# Editing a minibinder against the ribonuclease P protein component

The target is the ribonuclease P protein component from a Bacteroidales bacterium.

Target sequence: MINTNREERYKFTKAERVAGAKRVDAIFSSGESFISYPLRIVYLQHEQSLLPRCSILVTVPKKRIKKAVHRNRIKRLVRESFRLNKKLVNEIELCNQSLDIAFIYVKDTVSDYKEIQKAMHKALKQIAIRTQKREESEQAK

Starting binder sequence: QEVDLSEKEIQKLINEALDGAEDPKNYDYYKSVLDILKKSKNKSKFIDLKIDVLDDILDDVKEQ

Predicted starting complex, target first:
Amino acid sequence: MINTNREERYKFTKAERVAGAKRVDAIFSSGESFISYPLRIVYLQHEQSLLPRCSILVTVPKKRIKKAVHRNRIKRLVRESFRLNKKLVNEIELCNQSLDIAFIYVKDTVSDYKEIQKAMHKALKQIAIRTQKREESEQAK
Amino acid sequence: QEVDLSEKEIQKLINEALDGAEDPKNYDYYKSVLDILKKSKNKSKFIDLKIDVLDDILDDVKEQ
């Protein structure tokens, strides 16, 4: 009986979800943005009083991908690629404050998993670099 | 036709919609808000991204 996978997914998914208008507004109003094609990344570093974590929001705009089944497939691939890069995510969480990350799909066709995985890996590396540089600058003051 | 809303009005509408759109009881209302927001002028890049998020939430709610 394999019940542990379901409970682990539930806990992991809840902790990793960005929810609420204030959090979404903060990301897009104050976050830093860059492209890791086919993804646009907008991320915001928080000083949370609880456990540090990376929480994500995934959006596939209707203007880019018309069919819902394709949009849902892309969302699943993006979420899976994020989970597979958990080692990088853990490094960000341990060395930096909590992050909220938006992944926005900006391609007009469906990407395969390999393309999304490469984009995710590059995105998480770039976030790690940018958040580490920010931390060093603030400590040097 | 485009709707002439100020940036402050657009931000208020989109943020209220992001708070309420996950509740299926509010679907018809926030779908109409989305349509208004899509017609508005003078949107910043990040407002457009928030509109895309709202559109995605409403699609997910509709499919449930």

All structures and binding outcomes here are computer predictions, not measurements.

## L18->M + F46->Y

If only variants with better predicted binding make the cut, does L18->M + F46->Y qualify? It doesn't; predicted binding is about flat, and the starting design remains the parent sequence, the one that receives the next edits.

On binder helix 1, M18 keeps leucine's packing against target A21 and V24 and also reaches G20. On helix 3, Y46 still rests on target F28 and adds a hydrogen bond to target D25. Together, these extra contacts bring no clear benefit.

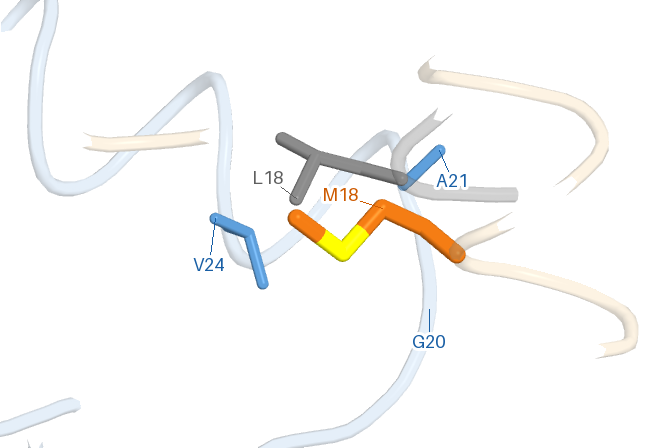
L18->M beside target G20, A21 and V24, with the old side chain gray, the new one orange and target residues blue. The close-ups each come from a single predicted structure, whose polar contacts are dashed; the text follows the consensus of the predictions, so the two can differ.

## K8->E

Does the K8->E variant retain, exceed or fall short of the parent sequence's predicted binding? It roughly retains it, and the edit is not kept.

Binder position 8, on helix 1, makes no lasting contact with the target as either lysine or glutamate, which probably explains why reversing its charge matters so little.

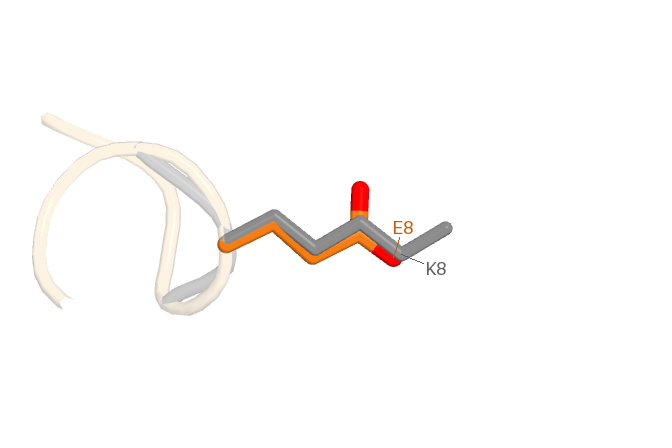
K8->E, with the old binder laid onto the new pose and no target residue near enough to draw.

## I10->Q + D56->S

Following I10->Q + D56->S, how does the binder compare with the parent sequence? It is predicted to bind far better, and both edits carry forward.

On binder helix 3, D56 forms a salt bridge with target K75. The smaller S56 hydrogen bonds to the backbone of target V58, packs against T59, and holds K75 through hydrogen bonds, including one involving backbone. Elsewhere, binder E22 gains a salt bridge with target R17, and binder K45 no longer sits near the like-charged target R40.

Serine plausibly fits closer against the target strand. Position 10, on helix 1, has no steady target contact before or after, but the paired edits cannot be credited separately.

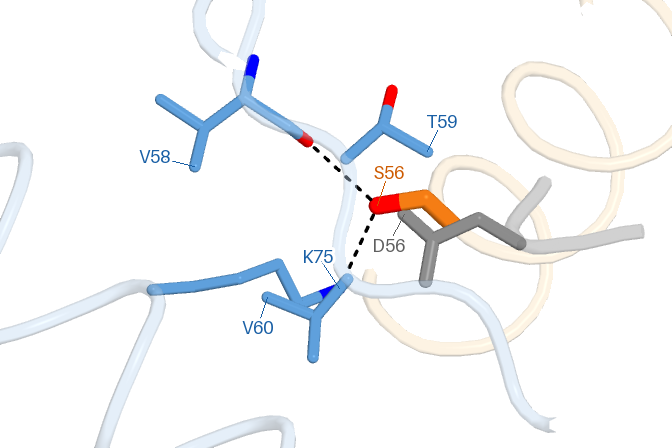
D56->S with target V58, T59, V60 and K75.

## F46->I

Would F46->I be a step backward for this binder? No, it is a step forward in predicted binding, and I46 joins the parent sequence.

On binder helix 3, F46 lies against target D25, F28 and S29, while I46 touches just F28 and S29. Binder K50 now packs against target D25, and binder V53 against target T59. A compact hydrophobic side chain may let the helix settle more snugly than an aromatic ring does.

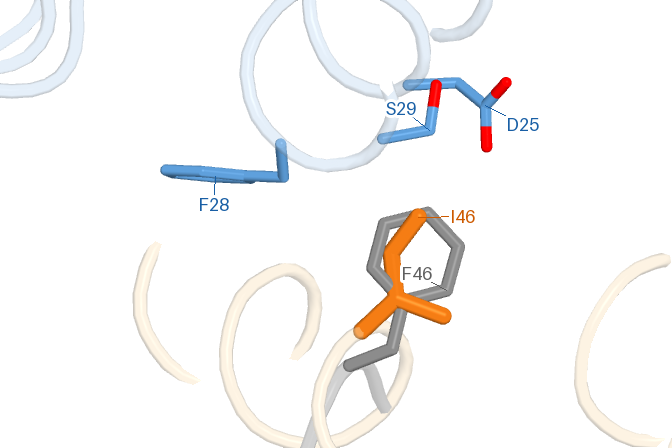
F46->I with target D25, F28 and S29.

## L18->R

Is L18->R a gain-of-affinity edit? No, predicted affinity falls sharply, and L18 stays.

Leucine on binder helix 1 covers target A21 and V24. With arginine, no reliable bound arrangement emerges, so there are no new contacts to interpret. A likely cause is the cost of pressing a charged group onto a small nonpolar patch.

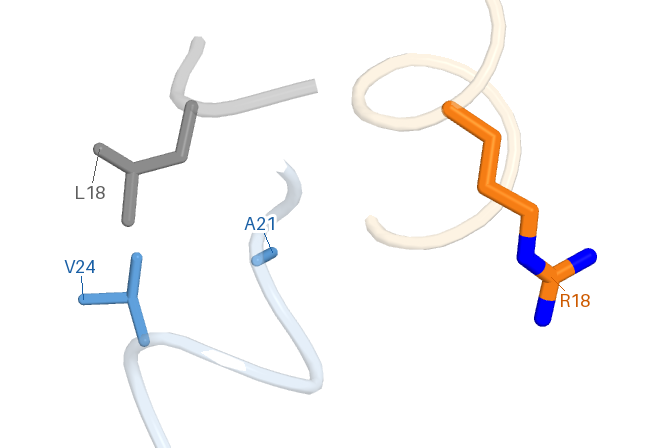
L18->R near target A21 and V24, with the variant laid onto the earlier design's pose.

## D59->W

With room only for improvements, does D59->W qualify? It doesn't; predicted binding drops a long way, and the edit is discarded.

D59, on binder helix 3, forms a salt bridge with target R71. Tryptophan gives that up and lies against target K75, R76 and R79 instead. The binder shifts, and its L18 leaves target V24 while picking up G20. A bulky ring seems a poor substitute for an acid on this basic surface.

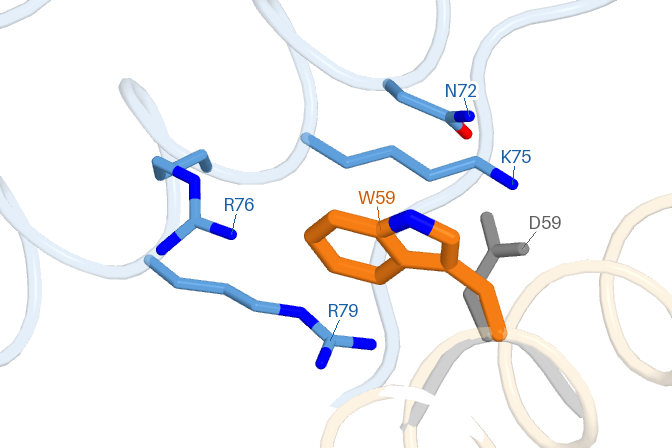
D59->W with target N72, K75, R76 and R79, the old binder laid onto the new pose.

## L49->V + D60->Y

Does L49->V + D60->Y match, beat or fall short of the parent sequence? It falls far short in predicted binding, so neither edit is kept.

Both sit on binder helix 3. V49 still touches target F28, as leucine does. Y60 loses aspartate's salt bridges with target K75 and R79 and leans on R17, and the binder changes position. The lost charge pairing is a plausible cause, although shortening residue 49 may contribute.

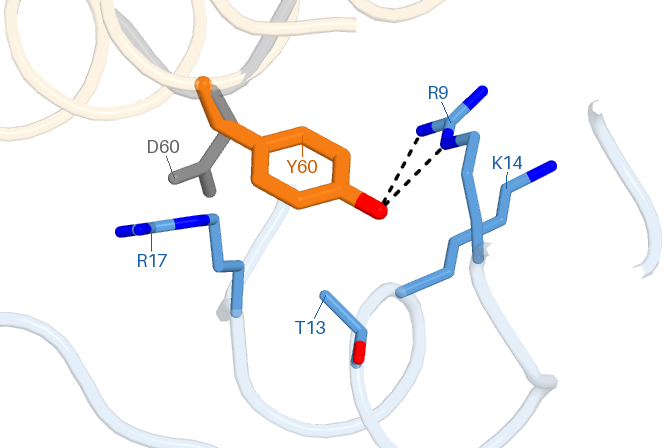
D60->Y with target R9, T13, K14 and R17, the old binder laid onto the new pose.

## N15->M + D52->M

After N15->M + D52->M, how does binding compare with that of the parent sequence? It is predicted to be weaker, and the variant is set aside.

On binder helix 1, M15 keeps the contact with target A21 and adds D25. On helix 3, M52 packs against target P61, as aspartate does. However, binder I46 loses target S29, and binder V53 loses target T59. The longer side chains may disturb packing elsewhere, though neither can be singled out.

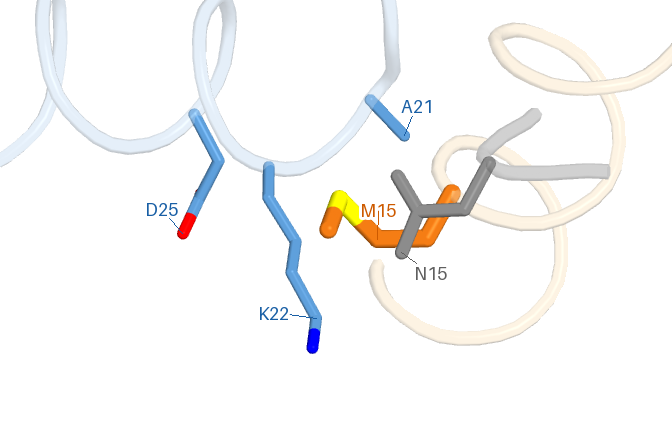
N15->M with target A21, K22 and D25.

## D55->E + S56->D

Would D55->E + S56->D set this binder back? Yes, predicted binding worsens, and the parent sequence stands.

On binder helix 3, E55 preserves aspartate's packing and salt bridge with target K62. D56 regains its salt bridge with target K75 and hydrogen bonds to T59 and the V60 backbone, but lacks serine's bond to the V58 backbone. Binder V53 also loses target T59. The result fits a preference for serine at 56, though that position again changes alongside another.

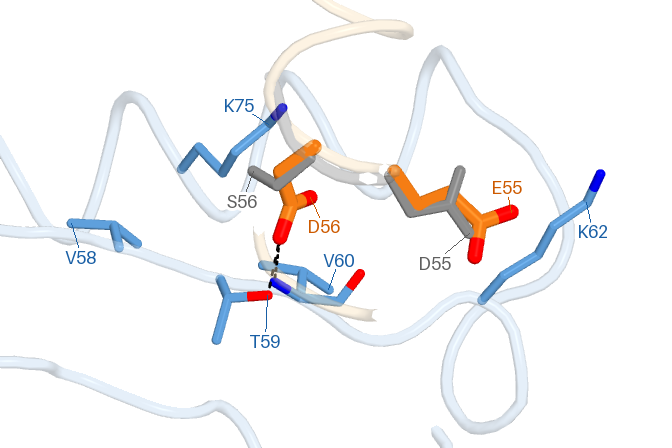
D55->E + S56->D with target V58, T59, V60, K62 and K75.

## L18->F + E22->M

Does L18->F + E22->M raise affinity? No, it greatly reduces computed affinity, and both edits are dropped.

F18, on binder helix 1, still covers target A21 and V24. In the following loop, M22 trades glutamate's salt bridge with target R17 for packing against A19. Helix 3 contacts also rearrange: binder V53, for example, leaves target V24 and meets L57. The larger ring, the missing salt bridge or both could be responsible.

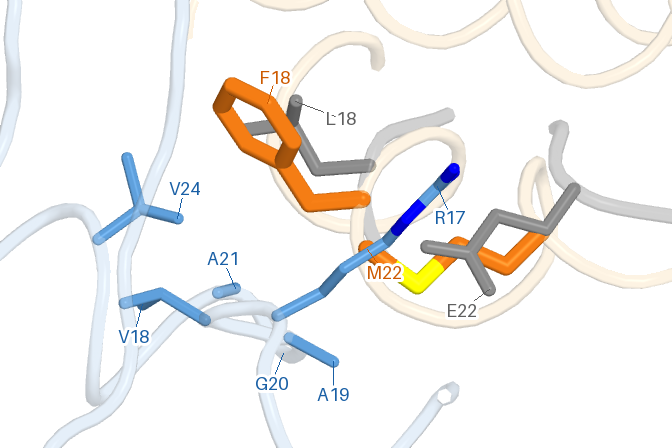
L18->F + E22->M with target R17, A19, A21 and V24 among the residues drawn.

## K38->E + D55->Q

If a variant must improve binding to earn a place, does K38->E + D55->Q qualify? It qualifies; predicted binding goes up, and both edits enter the parent sequence.

On binder helix 2, K38 puts a positive charge near target K62, and glutamate turns that pairing into a salt bridge. On helix 3, Q55 gives up aspartate's packing and salt bridge with K62 and rests against target R71. Binder D52 also gains contact with target T59. Target K62 thus keeps an acidic partner while losing a repulsive neighbor, which may explain the pair's benefit.

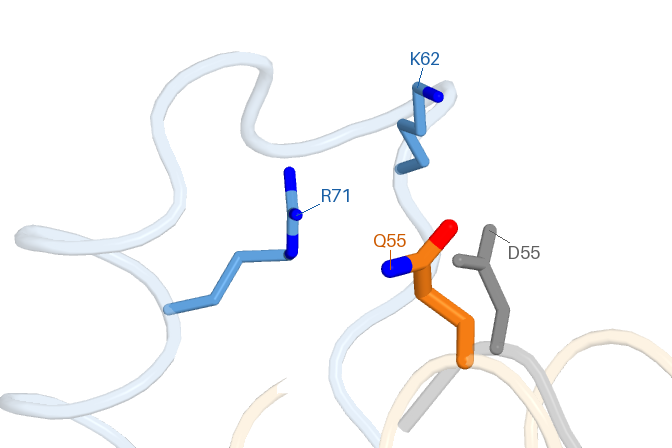
D55->Q with target K62 and R71.

## D19->F + S56->T

Does D19->F + S56->T retain, exceed or fall short of the parent sequence's binding? It is predicted to fall short by a wide margin and is not kept.

On binder helix 1, D19 hydrogen bonds to the backbone of target A21, whereas phenylalanine only grazes that residue. On helix 3, T56 still packs against target T59 but loses serine's hydrogen bonds to V58 and K75, perhaps because its extra methyl group crowds the site. Binder E22 also loses target R17. New bonds from binder Q55 to the target backbone at V60 and K62 apparently cannot compensate.

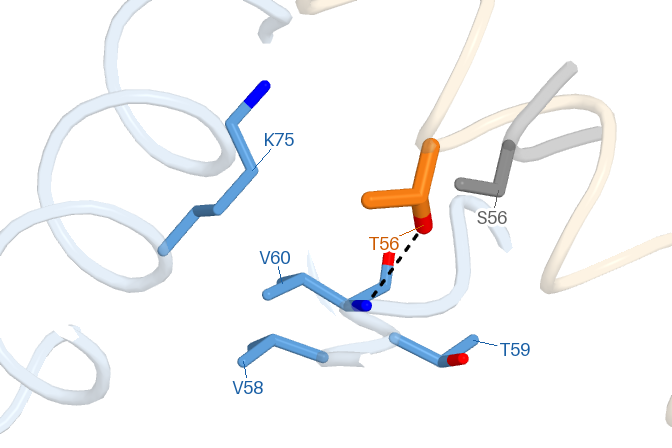
S56->T with target V58, T59, V60 and K75.

## E63->R

Following E63->R, how does the binder compare with the parent sequence? It is predicted to bind comparably, so E63 stays.

Near the end of binder helix 3, both side chains touch target N72, but arginine loses the salt bridge with target R76. That bridge appears to contribute little, as is common for charge pairs at an interface's edge.

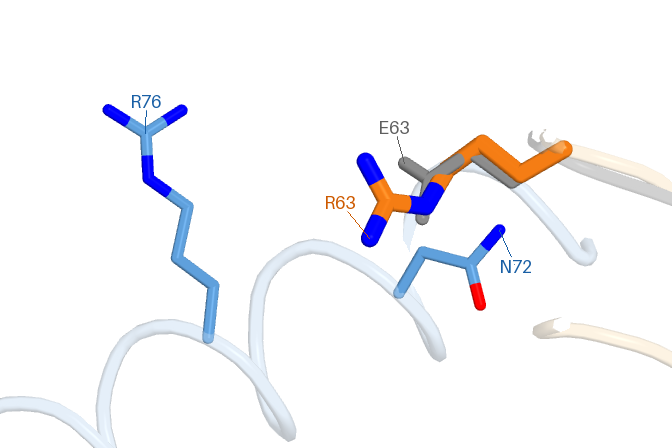
E63->R with target N72 and R76.

## K50->N + E63->S

Would K50->N + E63->S be a step backward? Yes, a large one in predicted binding, and the parent sequence is unchanged.

On binder helix 3, K50 packs against target D25 and forms a salt bridge with it; the shorter N50 only brushes target V24 and F28. S63 loses the bridge to target R76 and scarcely reaches N72. The bridge from binder E38 to target K62 also disappears. Since position 63 tolerates arginine, suspicion falls on losing K50, but serine's reduced packing could matter too.

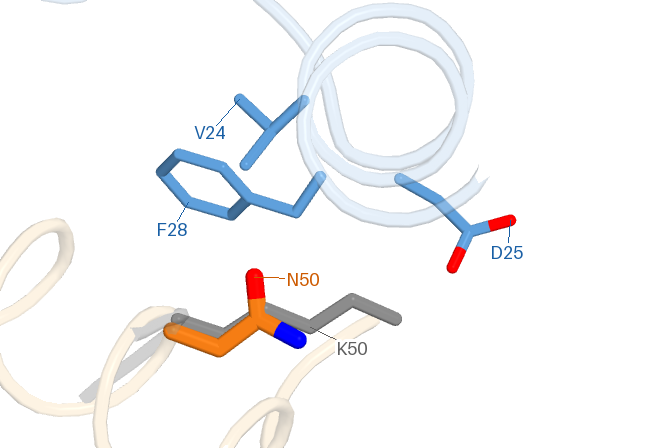
K50->N with target V24, D25 and F28.

## N15->F + D59->Q

Does N15->F + D59->Q bring a gain in affinity? No, modelled affinity is much lower, and neither edit carries forward.

F15, on binder helix 1, keeps the contact with target A21 and adds K22. On helix 3, neutral Q59 replaces the salt bridge to target R71 with glancing contacts, and binder E63 loses its bridge to target R76. Both variants that remove D59 fare poorly, suggesting that its charge matters, though F15 may share the blame here.

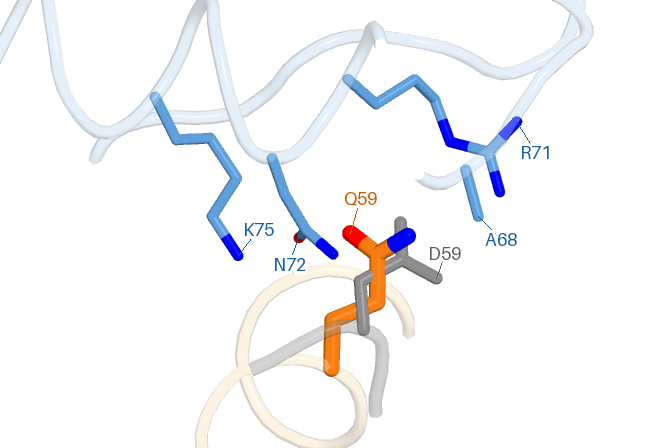
D59->Q with target A68, R71, N72 and K75.

## S56->F

When only better binders make the cut, does S56->F qualify? It doesn't; predicted binding falls steeply, and S56 stays.

On binder helix 3, phenylalanine replaces serine's hydrogen bonds to target V58 and K75 with packing against target F12, R17, I56, L57, V58 and R79. The binder moves, separating its L18 from target V24 and its E38 from target K62. The ring probably cannot fit where serine sits, so its new contacts come at the expense of others.

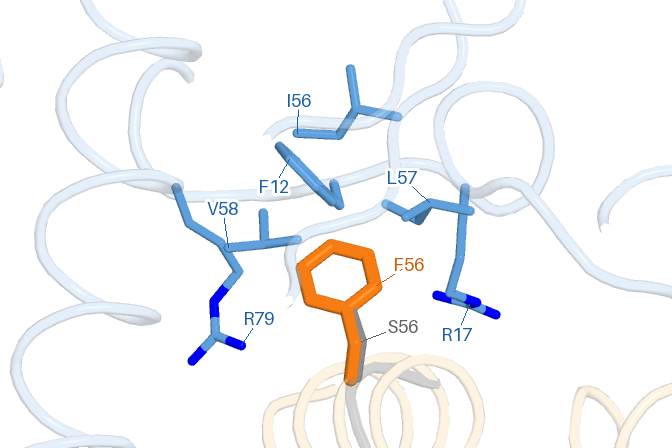
S56->F with target F12, R17, I56, L57, V58 and R79, the old binder laid onto the new pose.

## V53->I

Does V53->I match, exceed or fall short of the parent sequence's predicted binding? It falls short, and valine is kept.

V53, on binder helix 3, nestles among target V24, F28 and T59. Isoleucine keeps V24 and reaches L57 but loses F28 and T59. Binder L18 also parts from target V24, and binder I46 from target S29. Even one extra carbon seems too much for this site.

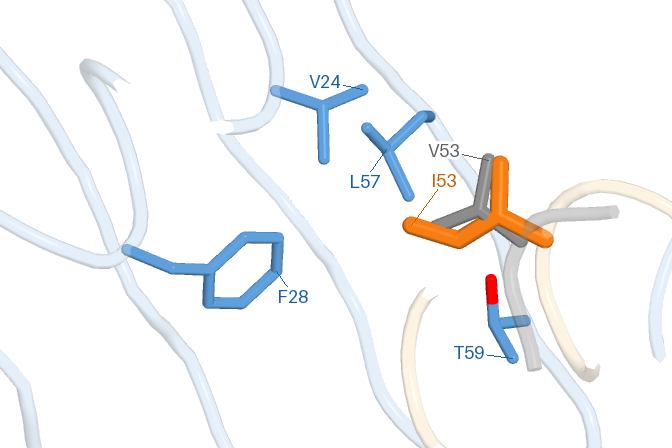
V53->I with target V24, F28, L57 and T59.

## L18->I

After L18->I, how does the binder compare with the parent sequence? Its predicted binding is about the same, and L18 remains.

On binder helix 1, isoleucine keeps leucine's contacts with target A21 and V24 and adds G20, much as methionine does. This patch appears to accept several shapes of medium-sized nonpolar side chain.

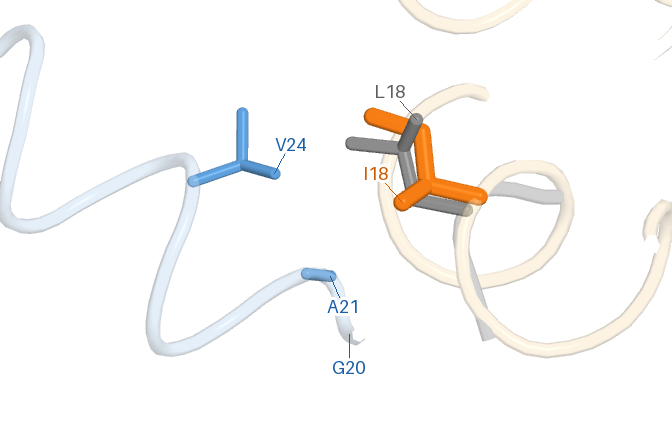
L18->I with target G20, A21 and V24.

## What this target wants from a binder

The best design carries I10->Q + K38->E + F46->I + D55->Q + D56->S. It is predicted to bind far better than the starting design, and its interface is modelled with confidence.

Final binder sequence: QEVDLSEKEQQKLINEALDGAEDPKNYDYYKSVLDILEKSKNKSKIIDLKIDVLQSILDDVKEQ

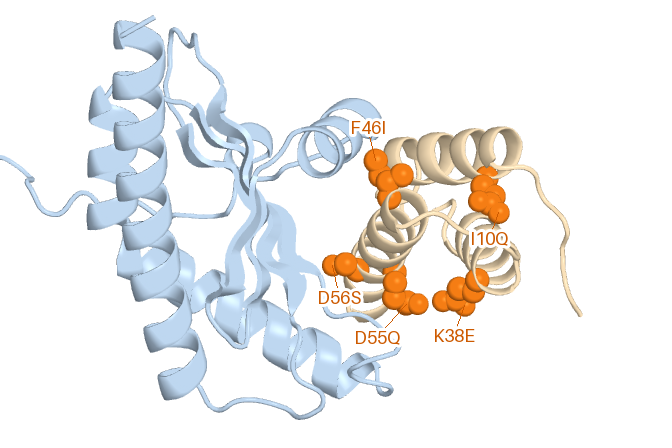
The final complex, with the target pale blue, the binder pale orange and side chains that differ from the start as orange spheres.

The predictions favor compact hydrophobic side chains against target A21, V24 and F28. On binder helix 3, which carries most of the interface, isoleucine is preferred to phenylalanine at 46 and valine to isoleucine at 53, with L49 packing between them. On helix 1, position 18 suits leucine, isoleucine or probably methionine, while arginine is strongly disfavored.

Against the target strand at V58 and T59, they favor a small hydrogen-bonding residue at binder position 56. Serine fares best among those tried, although only its comparison with phenylalanine is free of other edits.

Around this core, they favor complementary charges: binder E22 facing target R17, E38 facing K62, K50 facing D25, D59 facing R71, and D60 facing K75 and R79. Binder D19 adds a hydrogen bond to the target backbone, and neutral Q55 works alongside E38. Most of this evidence comes from paired edits, so individual contributions remain uncertain. Binder positions 8 and 63 tolerate charge reversal.

Above all, the predictions argue against enlarging binder residues 53 and 56, or trading the acids at 19, 22, 59 and 60 for bulky uncharged side chains. Such edits can create new contacts while leaving predicted binding weaker.